# Varying a nanobody against ribosomal protein eL38

The target, *Drosophila melanogaster* large ribosomal subunit protein eL38: MPREIKEVKDFLNKARRSDARAVKIKKNPTNTKFKIRCSRFLYTLVVQDKEKADKIKQSLPPGLQVKEVK

The starting nanobody: QVQLVESGGGLVQPGGSLRLSCAASGFTLSKYAMTWVRQAPGKGPEWIATIFTDGSALYDDSTKGRFTISRDNAKNTLYLQMTSLKPEDTALYYCAKSGATSGSGSYGGPAYRGPGTQVTVSS

This is the structural model for those sequences.
């Protein structure tokens, strides 16, 4: 079941969990969606501002696989 | 070789201040986003702040106003200025180099973090 995260901090902390596998980033015309797969859930953060989305991408932990999808 | 070495931790009373340093070698610190993370015993890692290549920063709301991330490009060193410290700030603090650059694309990179410096806030 996907779960929406509303706070950037919560998303960045989820990305640092040992069970986080990869982050998928989808850039839509009106927003950017970040999806992180963990053992139990797929977590989603939706960001409207393109500049803020790029900064969130740069704040992801090193070593985590990041895929941009269409 | 990439290396990050933190210093400046220690024992401090509640309400106190500390400045942590993260000395970088093997890469130019200002060309990457740099992050401070803390981890208390028995807890998962907690993101604190990221400074970006343009000098702007993003902070965790719970420490915003008390903690300031900065860098000195000439010394290739990252800083975390901490004020109004509380017992719940007790943790191992470490810095991490971003593997991502600005822009689009898929990526994965080596994990670079330092061994950390211990901060203990206790009366």
């Amino acid at each position: 079941m996907p779960r929406e995260i509303k706070e950037v901090k919560d998303f960045l902390n989820k990305a640092r969990r040992s069970d986080a596998r990869a982050v998928k980033i989808k850039k839509n015309p009106t927003n950017t969606k970040f999806k992180i797969r963990c053992s139990r859930f797929l977590y989603t953060l939706v960001v409207q501002d393109k500049e803020k989305a790029d900064k969130i991408k740069q704040s992801l932990p090193p070593g985590l696989q990041v895929k941009e999808v269409k | 070789q990439v290396q990050l070495v933190e210093s400046g931790g220690g024992l401090v009373q509640p309400g106190g201040s500390l400045r942590l340093s993260c000395a970088a070698s093997g890469f130019t610190l200002s060309k990457y986003a740099m992050t401070w993370v803390r981890q208390a015993p028995g807890k998962g890692p907690e993101w604190i702040a990221t400074i970006f290549t343009d000098g702007s920063a993003l902070y965790d709301d719970s420490t915003k106003g008390r903690f300031t991330i900065s860098r000195d490009n000439a010394k290739n060193t990252l800083y975390l200025q901490m004020t109004s410290l509380k017992p719940e700030d007790t943790a191992l603090y470490y810095c991490a180099k971003s593997g991502a650059t600005s822009g689009s694309g898929s990526y994965g990179g080596p994990a670079y973090r330092g061994p950390g410096t211990q901060v203990t806030v206790s009366s």

The target site comprises a helix bearing K9, L12, N13 and R16, a helical stretch from E51 to S59, the L60–P62 loop and the G63–E68 strand. The nanobody's framework meets the first helix, CDR1 and CDR2 meet the second, and CDR3 reaches across to the loop and strand. Numbering is sequential along each chain and follows no antibody scheme.

All structures and outcomes here are computed, not measured. Each round alters the best binder so far, called the reference.

## Round 1: Y107->G

Binder Y107 lies against target K57 and V66, pairing its backbone with V66. Against the reference, the glycine variant ties on predicted affinity. Its pose is uncertain, so contacts cannot explain the tie. The swap is dropped.

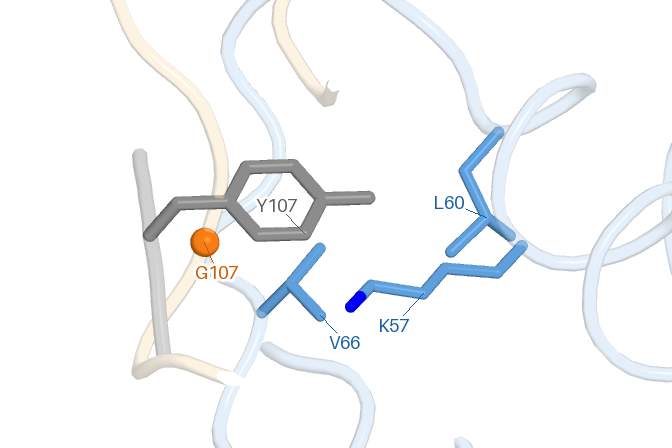
Y107->G beside target K57, L60 and V66, with the old side chain gray, the new orange and target residues blue. Throughout, dashed lines are the polar contacts of just the one model drawn; a bond that most other predictions lack is treated as absent in the text.

## Round 2: K97->Y

Binder K97 grazes target P62. When tyrosine is introduced, modelled binding holds steady, and the reference stands. The pose shifts: binder S98 gains hydrogen bonds to the target's S59 and L60 backbone while binder T50 and Y107 lose theirs, perhaps an even trade.

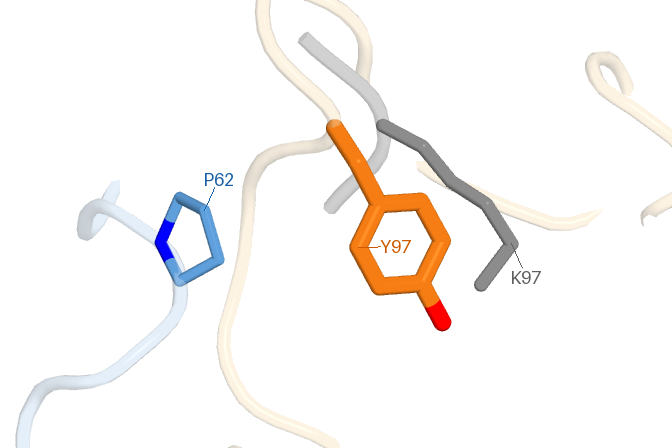
K97->Y beside target P62.

## Round 3: T50->A, G103->W, S104->H

Binder T50 hydrogen-bonds to target S59, the G103 backbone bonds to target K57, and S104 brushes target E68. This variant is predicted to bind more weakly and is set aside. No reliable pose emerges. Losing the threonine hydroxyl or crowding CDR3 could be responsible.

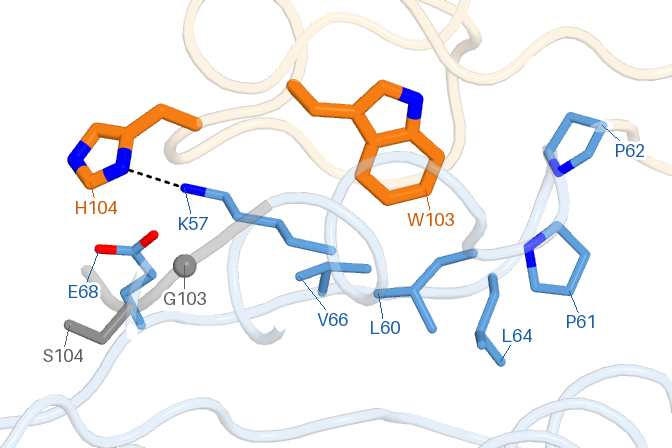
G103->W and S104->H near target K57, P62, V66 and E68, with the old binder overlaid on the new pose.

## Round 4: S98->H, G103->D, G105->Y

Binder S98 bonds to the target's Q58 backbone, G103 bonds to target K57, and G105 skims target E68. The combination counts as a loss for predicted binding and is discarded. Its placement is unresolved; the larger side chains may fit poorly where CDR3 approaches the target.

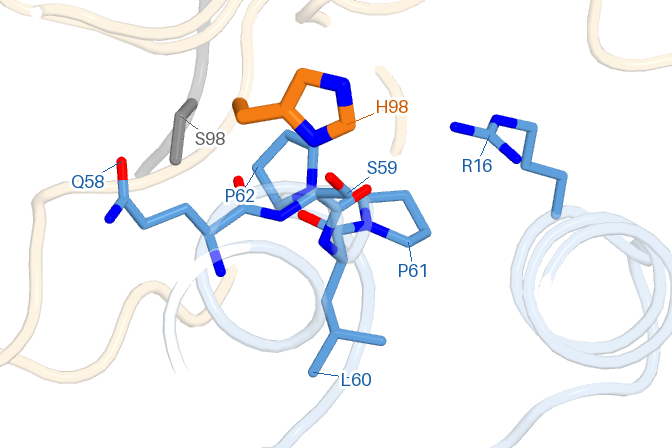
S98->H beside target R16 and Q58–P62.

## Round 5: A33->P, S106->N, G108->Y

Binder A33 rests on target Q58 and S106 on target K67, while G108 just reaches target L64. The variant wins slightly on predicted affinity and becomes the reference. P33 and N106 keep the same partners, and Y108 lies against target Q65. That added surface may help, though no swap is isolated.

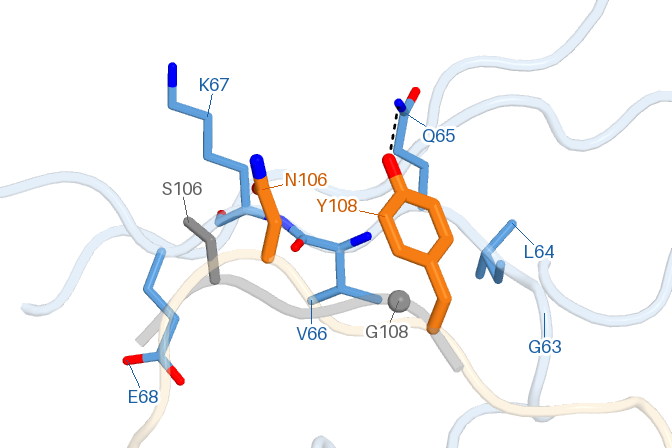
S106->N and G108->Y along target G63–E68.

## Round 6: Y107->D

Binder Y107 pairs its backbone with target V66. With aspartate introduced, computed binding improves slightly, and the swap is kept. The pose shifts and D107 finds no lasting partner, so the contacts leave the gain unexplained.

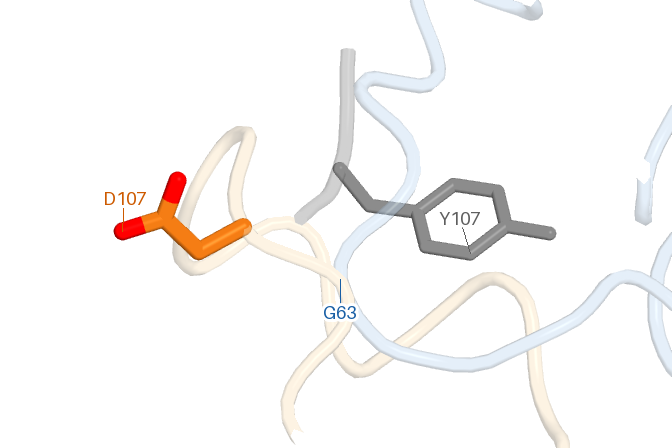
Y107->D near target G63, with the old binder overlaid on the new pose.

## Round 7: D107->G

Binder D107 has no stable target contact. The glycine variant is expected to bind more weakly, so aspartate stays. G107 grazes target P62. Although contacts form elsewhere, binder P33, V37 and T50 lose their packing against target Q58, R16 and S59, suggesting a poorer seat on the helices.

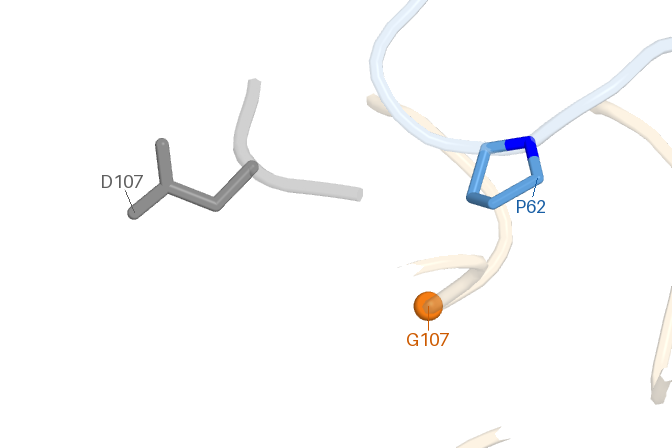
D107->G near target P62, with the old binder overlaid on the new pose.

## Round 8: D107->G, G109->L, P110->K, A111->G

None of these binder residues steadily touches the target. The set is a slight winner for predicted binding and is carried forward.

G107 pairs its backbone with target V66, while L109 nestles against target L60 and V66 and makes backbone bonds with G63 and L64. Binder K110 stays free, and G111 brushes target P62. Since D107->G alone loses, the other swaps collectively turn the result, plausibly by settling CDR3 along the strand and its nonpolar side chains.

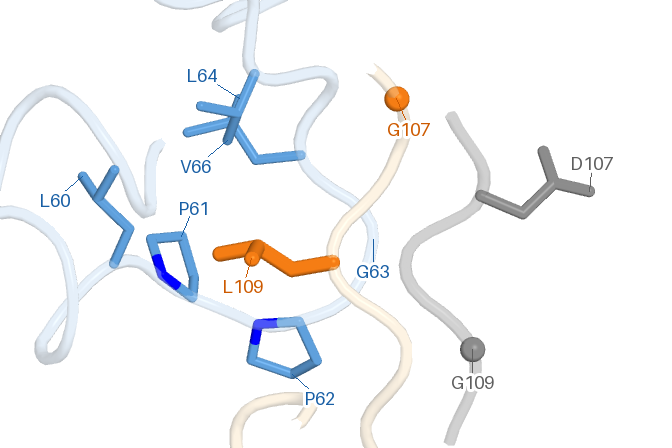
G109->L and D107->G beside target L60–L64 and V66, with the old binder overlaid on the new pose.

## Round 9: N106->S

Binder N106 leans on target K67. Against the reference, serine ties on modelled affinity and is not adopted. It touches K67 too, suggesting that this contact needs no amide.

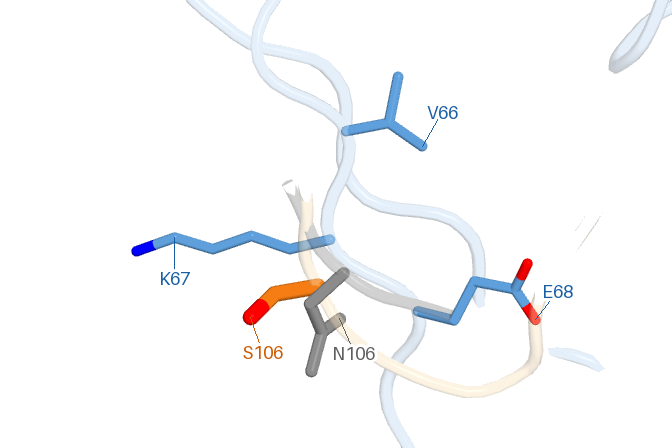
N106->S beside target V66, K67 and E68.

## Round 10: P33->A, N106->S, Y108->G, L109->G

Binder P33 touches target Q58, while N106, Y108 and L109 line the target strand. When these swaps are introduced, predicted binding holds steady, leaving the reference unchanged. A33 still meets Q58, but the other positions release the strand. Binder G99, A100 and T101 gain contacts with target Q58, V66 and L64, respectively, which may compensate.

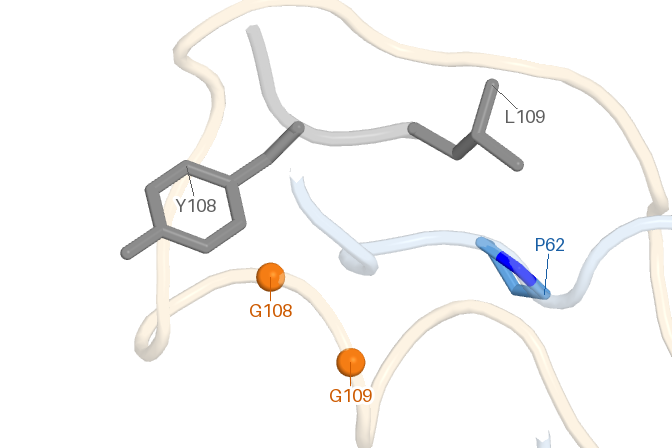
L109->G and Y108->G near target P62, with the old binder overlaid on the new pose.

## Round 11: N106->G, G107->S, L109->G

Binder N106 meets target K67, and G107 and L109 bond to the strand's backbone. This variant is predicted to bind about as strongly as the reference, which stays. The swapped positions disengage and the pose shifts. New contacts, including binder W47 with target R16, may offset the loss.

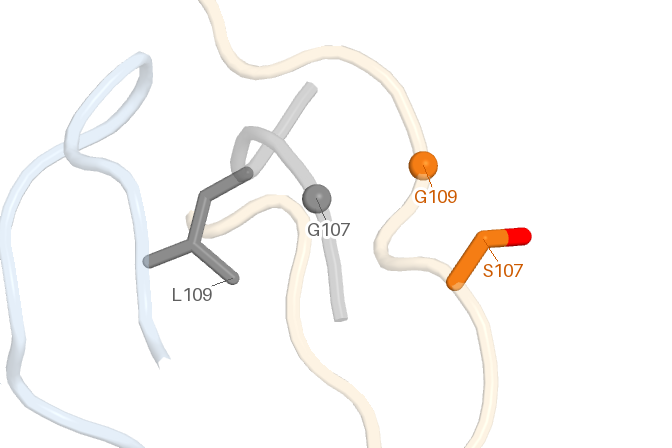
L109->G and G107->S, with the old binder overlaid on the new pose and no target residue close enough to draw.

## Round 12: K97->Y, S98->N, G105->S

Binder K97 grazes target P62, S98 bonds to the target's L60 backbone, and G105 skims target V66 and E68. The trio is a narrow winner for computed binding and is kept.

N98 retains the bond and adds packing against P62, the S105 backbone bonds to E68, and Y97 remains peripheral. K97->Y tied earlier, which points tentatively to the other swaps, although that reference differed.

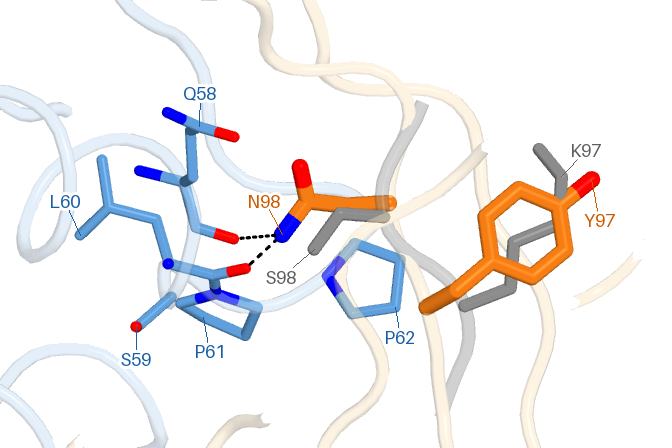
S98->N and K97->Y beside target Q58–P62.

## Round 13: A100->G

Binder A100 lightly touches target K57 and Q58. The glycine variant wins on predicted affinity and becomes the reference. G100 has no steady partner, but binder S105 now pairs backbone to backbone with target E68, while some contacts with target K57 and P62 disappear. Glycine's flexibility may let CDR3 align better with the strand.

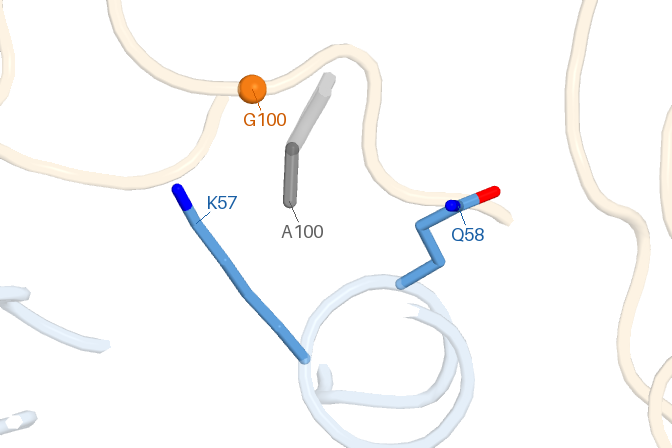
A100->G beside target K57 and Q58.

## Round 14: N106->G

Binder N106 now only brushes target V66 and K67. With glycine introduced, modelled binding is about unchanged, and asparagine stays. G106 gains a backbone bond to V66 as binder S105 loses its pairing with target E68, apparently a balanced exchange.

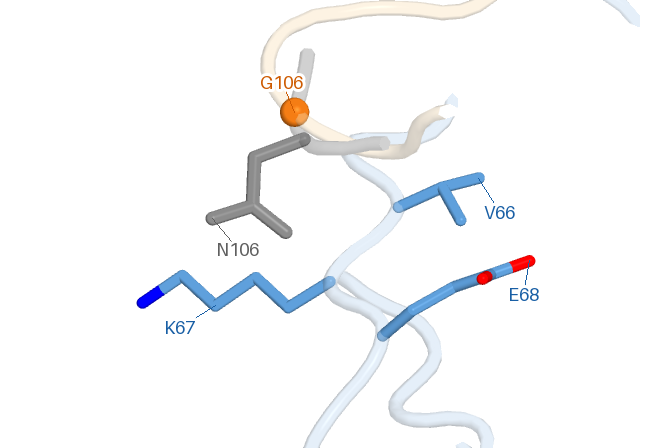
N106->G beside target V66, K67 and E68.

## Round 15: T35->L, T50->L, F52->L, L109->Y

Binder T35 grazes target R16 and S59, and T50 bonds to S59. Binder F52 covers target K55 and Q58, and L109 covers target L60 and V66. This variant is predicted to bind far more weakly and is discarded. It has no dependable pose. A lost hydroxyl at 50, a lost ring at 52 or excess bulk at 109 could each contribute.

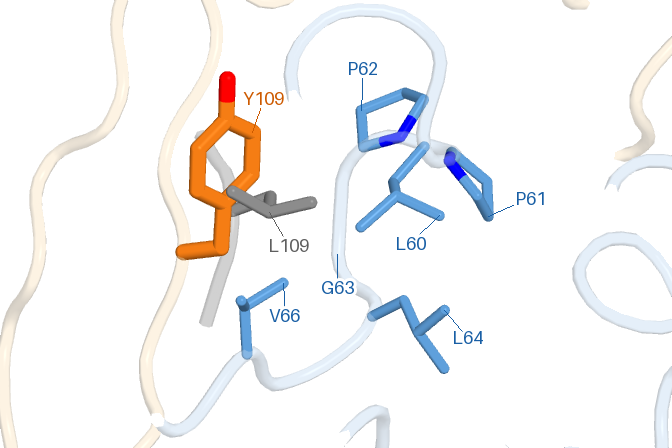
L109->Y beside target L60–L64 and V66.

## Round 16: P33->A, N98->S, S104->G, N106->S

Binder P33 rests on target Q58, and N98 bonds to the target backbone at Q58 and L60. Binder S104 is free, and N106 skims the strand. The set is a heavy loser for predicted binding and is dropped. Its pose is uncertain. Because A33 and S106 were tolerated earlier, suspicion falls on losing the N98 amide or loosening a glycine-rich loop, but neither is tested alone.

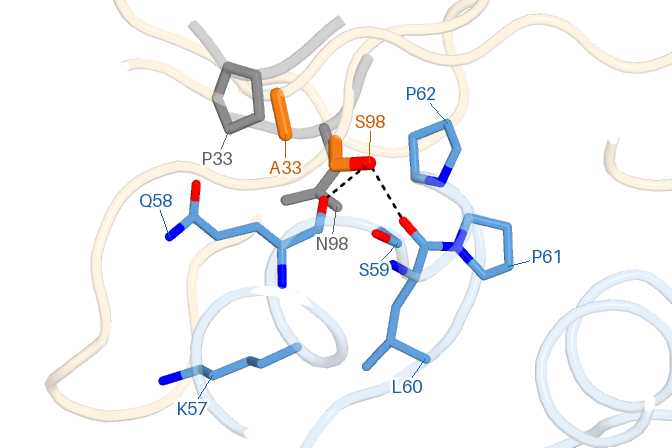
N98->S and P33->A beside target K57–P62.

## Round 17: L29->F

Binder L29, in CDR1, makes no lasting target contact. Against the reference, phenylalanine wins on predicted affinity and is kept. F29 also stays off the target. Binder N98 gains a bond to the target's K57 backbone, and binder S62 loses one to target K9. Better packing within the nanobody is a possible, indirect cause.

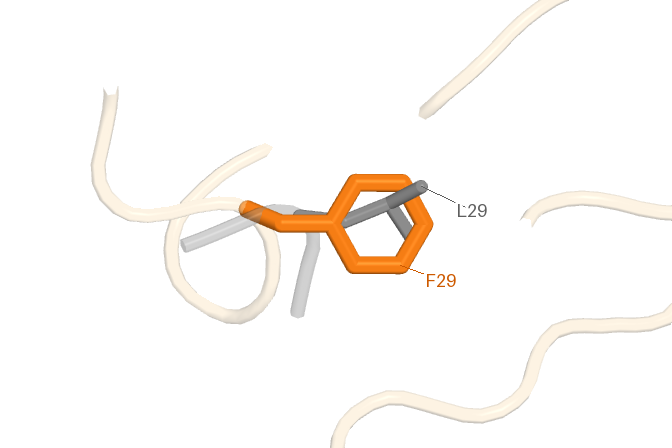
L29->F, with no target residue close enough to draw.

## The resulting design and what eL38 favors

The best design, from round 17, is predicted to bind far better than the start: QVQLVESGGGLVQPGGSLRLSCAASGFTFSKYPMTWVRQAPGKGPEWIATIFTDGSALYDDSTKGRFTISRDNAKNTLYLQMTSLKPEDTALYYCAYNGGTSGSSNGYLKGYRGPGTQVTVSS

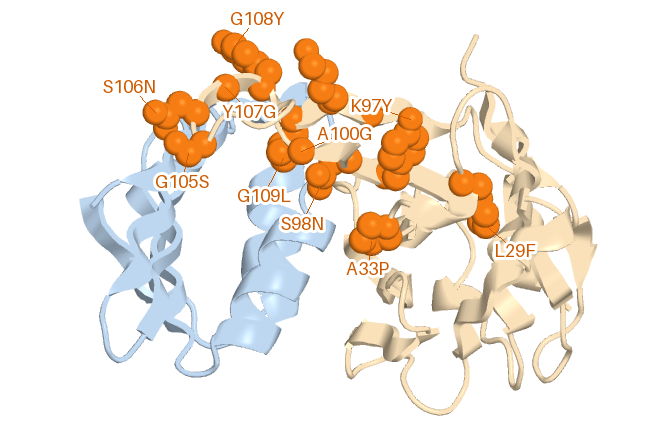
The final complex, with the target pale blue, the binder pale orange and side chains that differ from the start as orange spheres.

On the first helix, the predictions favor a design that retains the framework contacts, though no round swaps them: nonpolar V37 and P45 against target R16, aromatic W47 across target K9, L12 and R16, and acidic D60 in a salt bridge with K9. On the second helix, they favor a small hydroxyl-bearing T50 for target S59, aromatic F52 over target K55 and Q58, and a compact residue at binder position 33.

In CDR3, the predictions favor recognition of the target's backbone. Binder N98 supplies a short polar side chain where the helix ends, while S105, G107 and L109 pair with the strand. Leucine at 109 also covers target L60 and V66, and Y108 covers target Q65, although other loop arrangements can tie. Glycine at 100 and phenylalanine at 29 each help without steady target contact.

The predictions argue against adding bulk at several small CDR3 positions between 98 and 105, replacing T50 and F52 together with T35 and L109, or trimming N98 together with P33, S104 and N106. These cautions apply to combinations, and position 107 shows how much one swap can depend on its neighbors.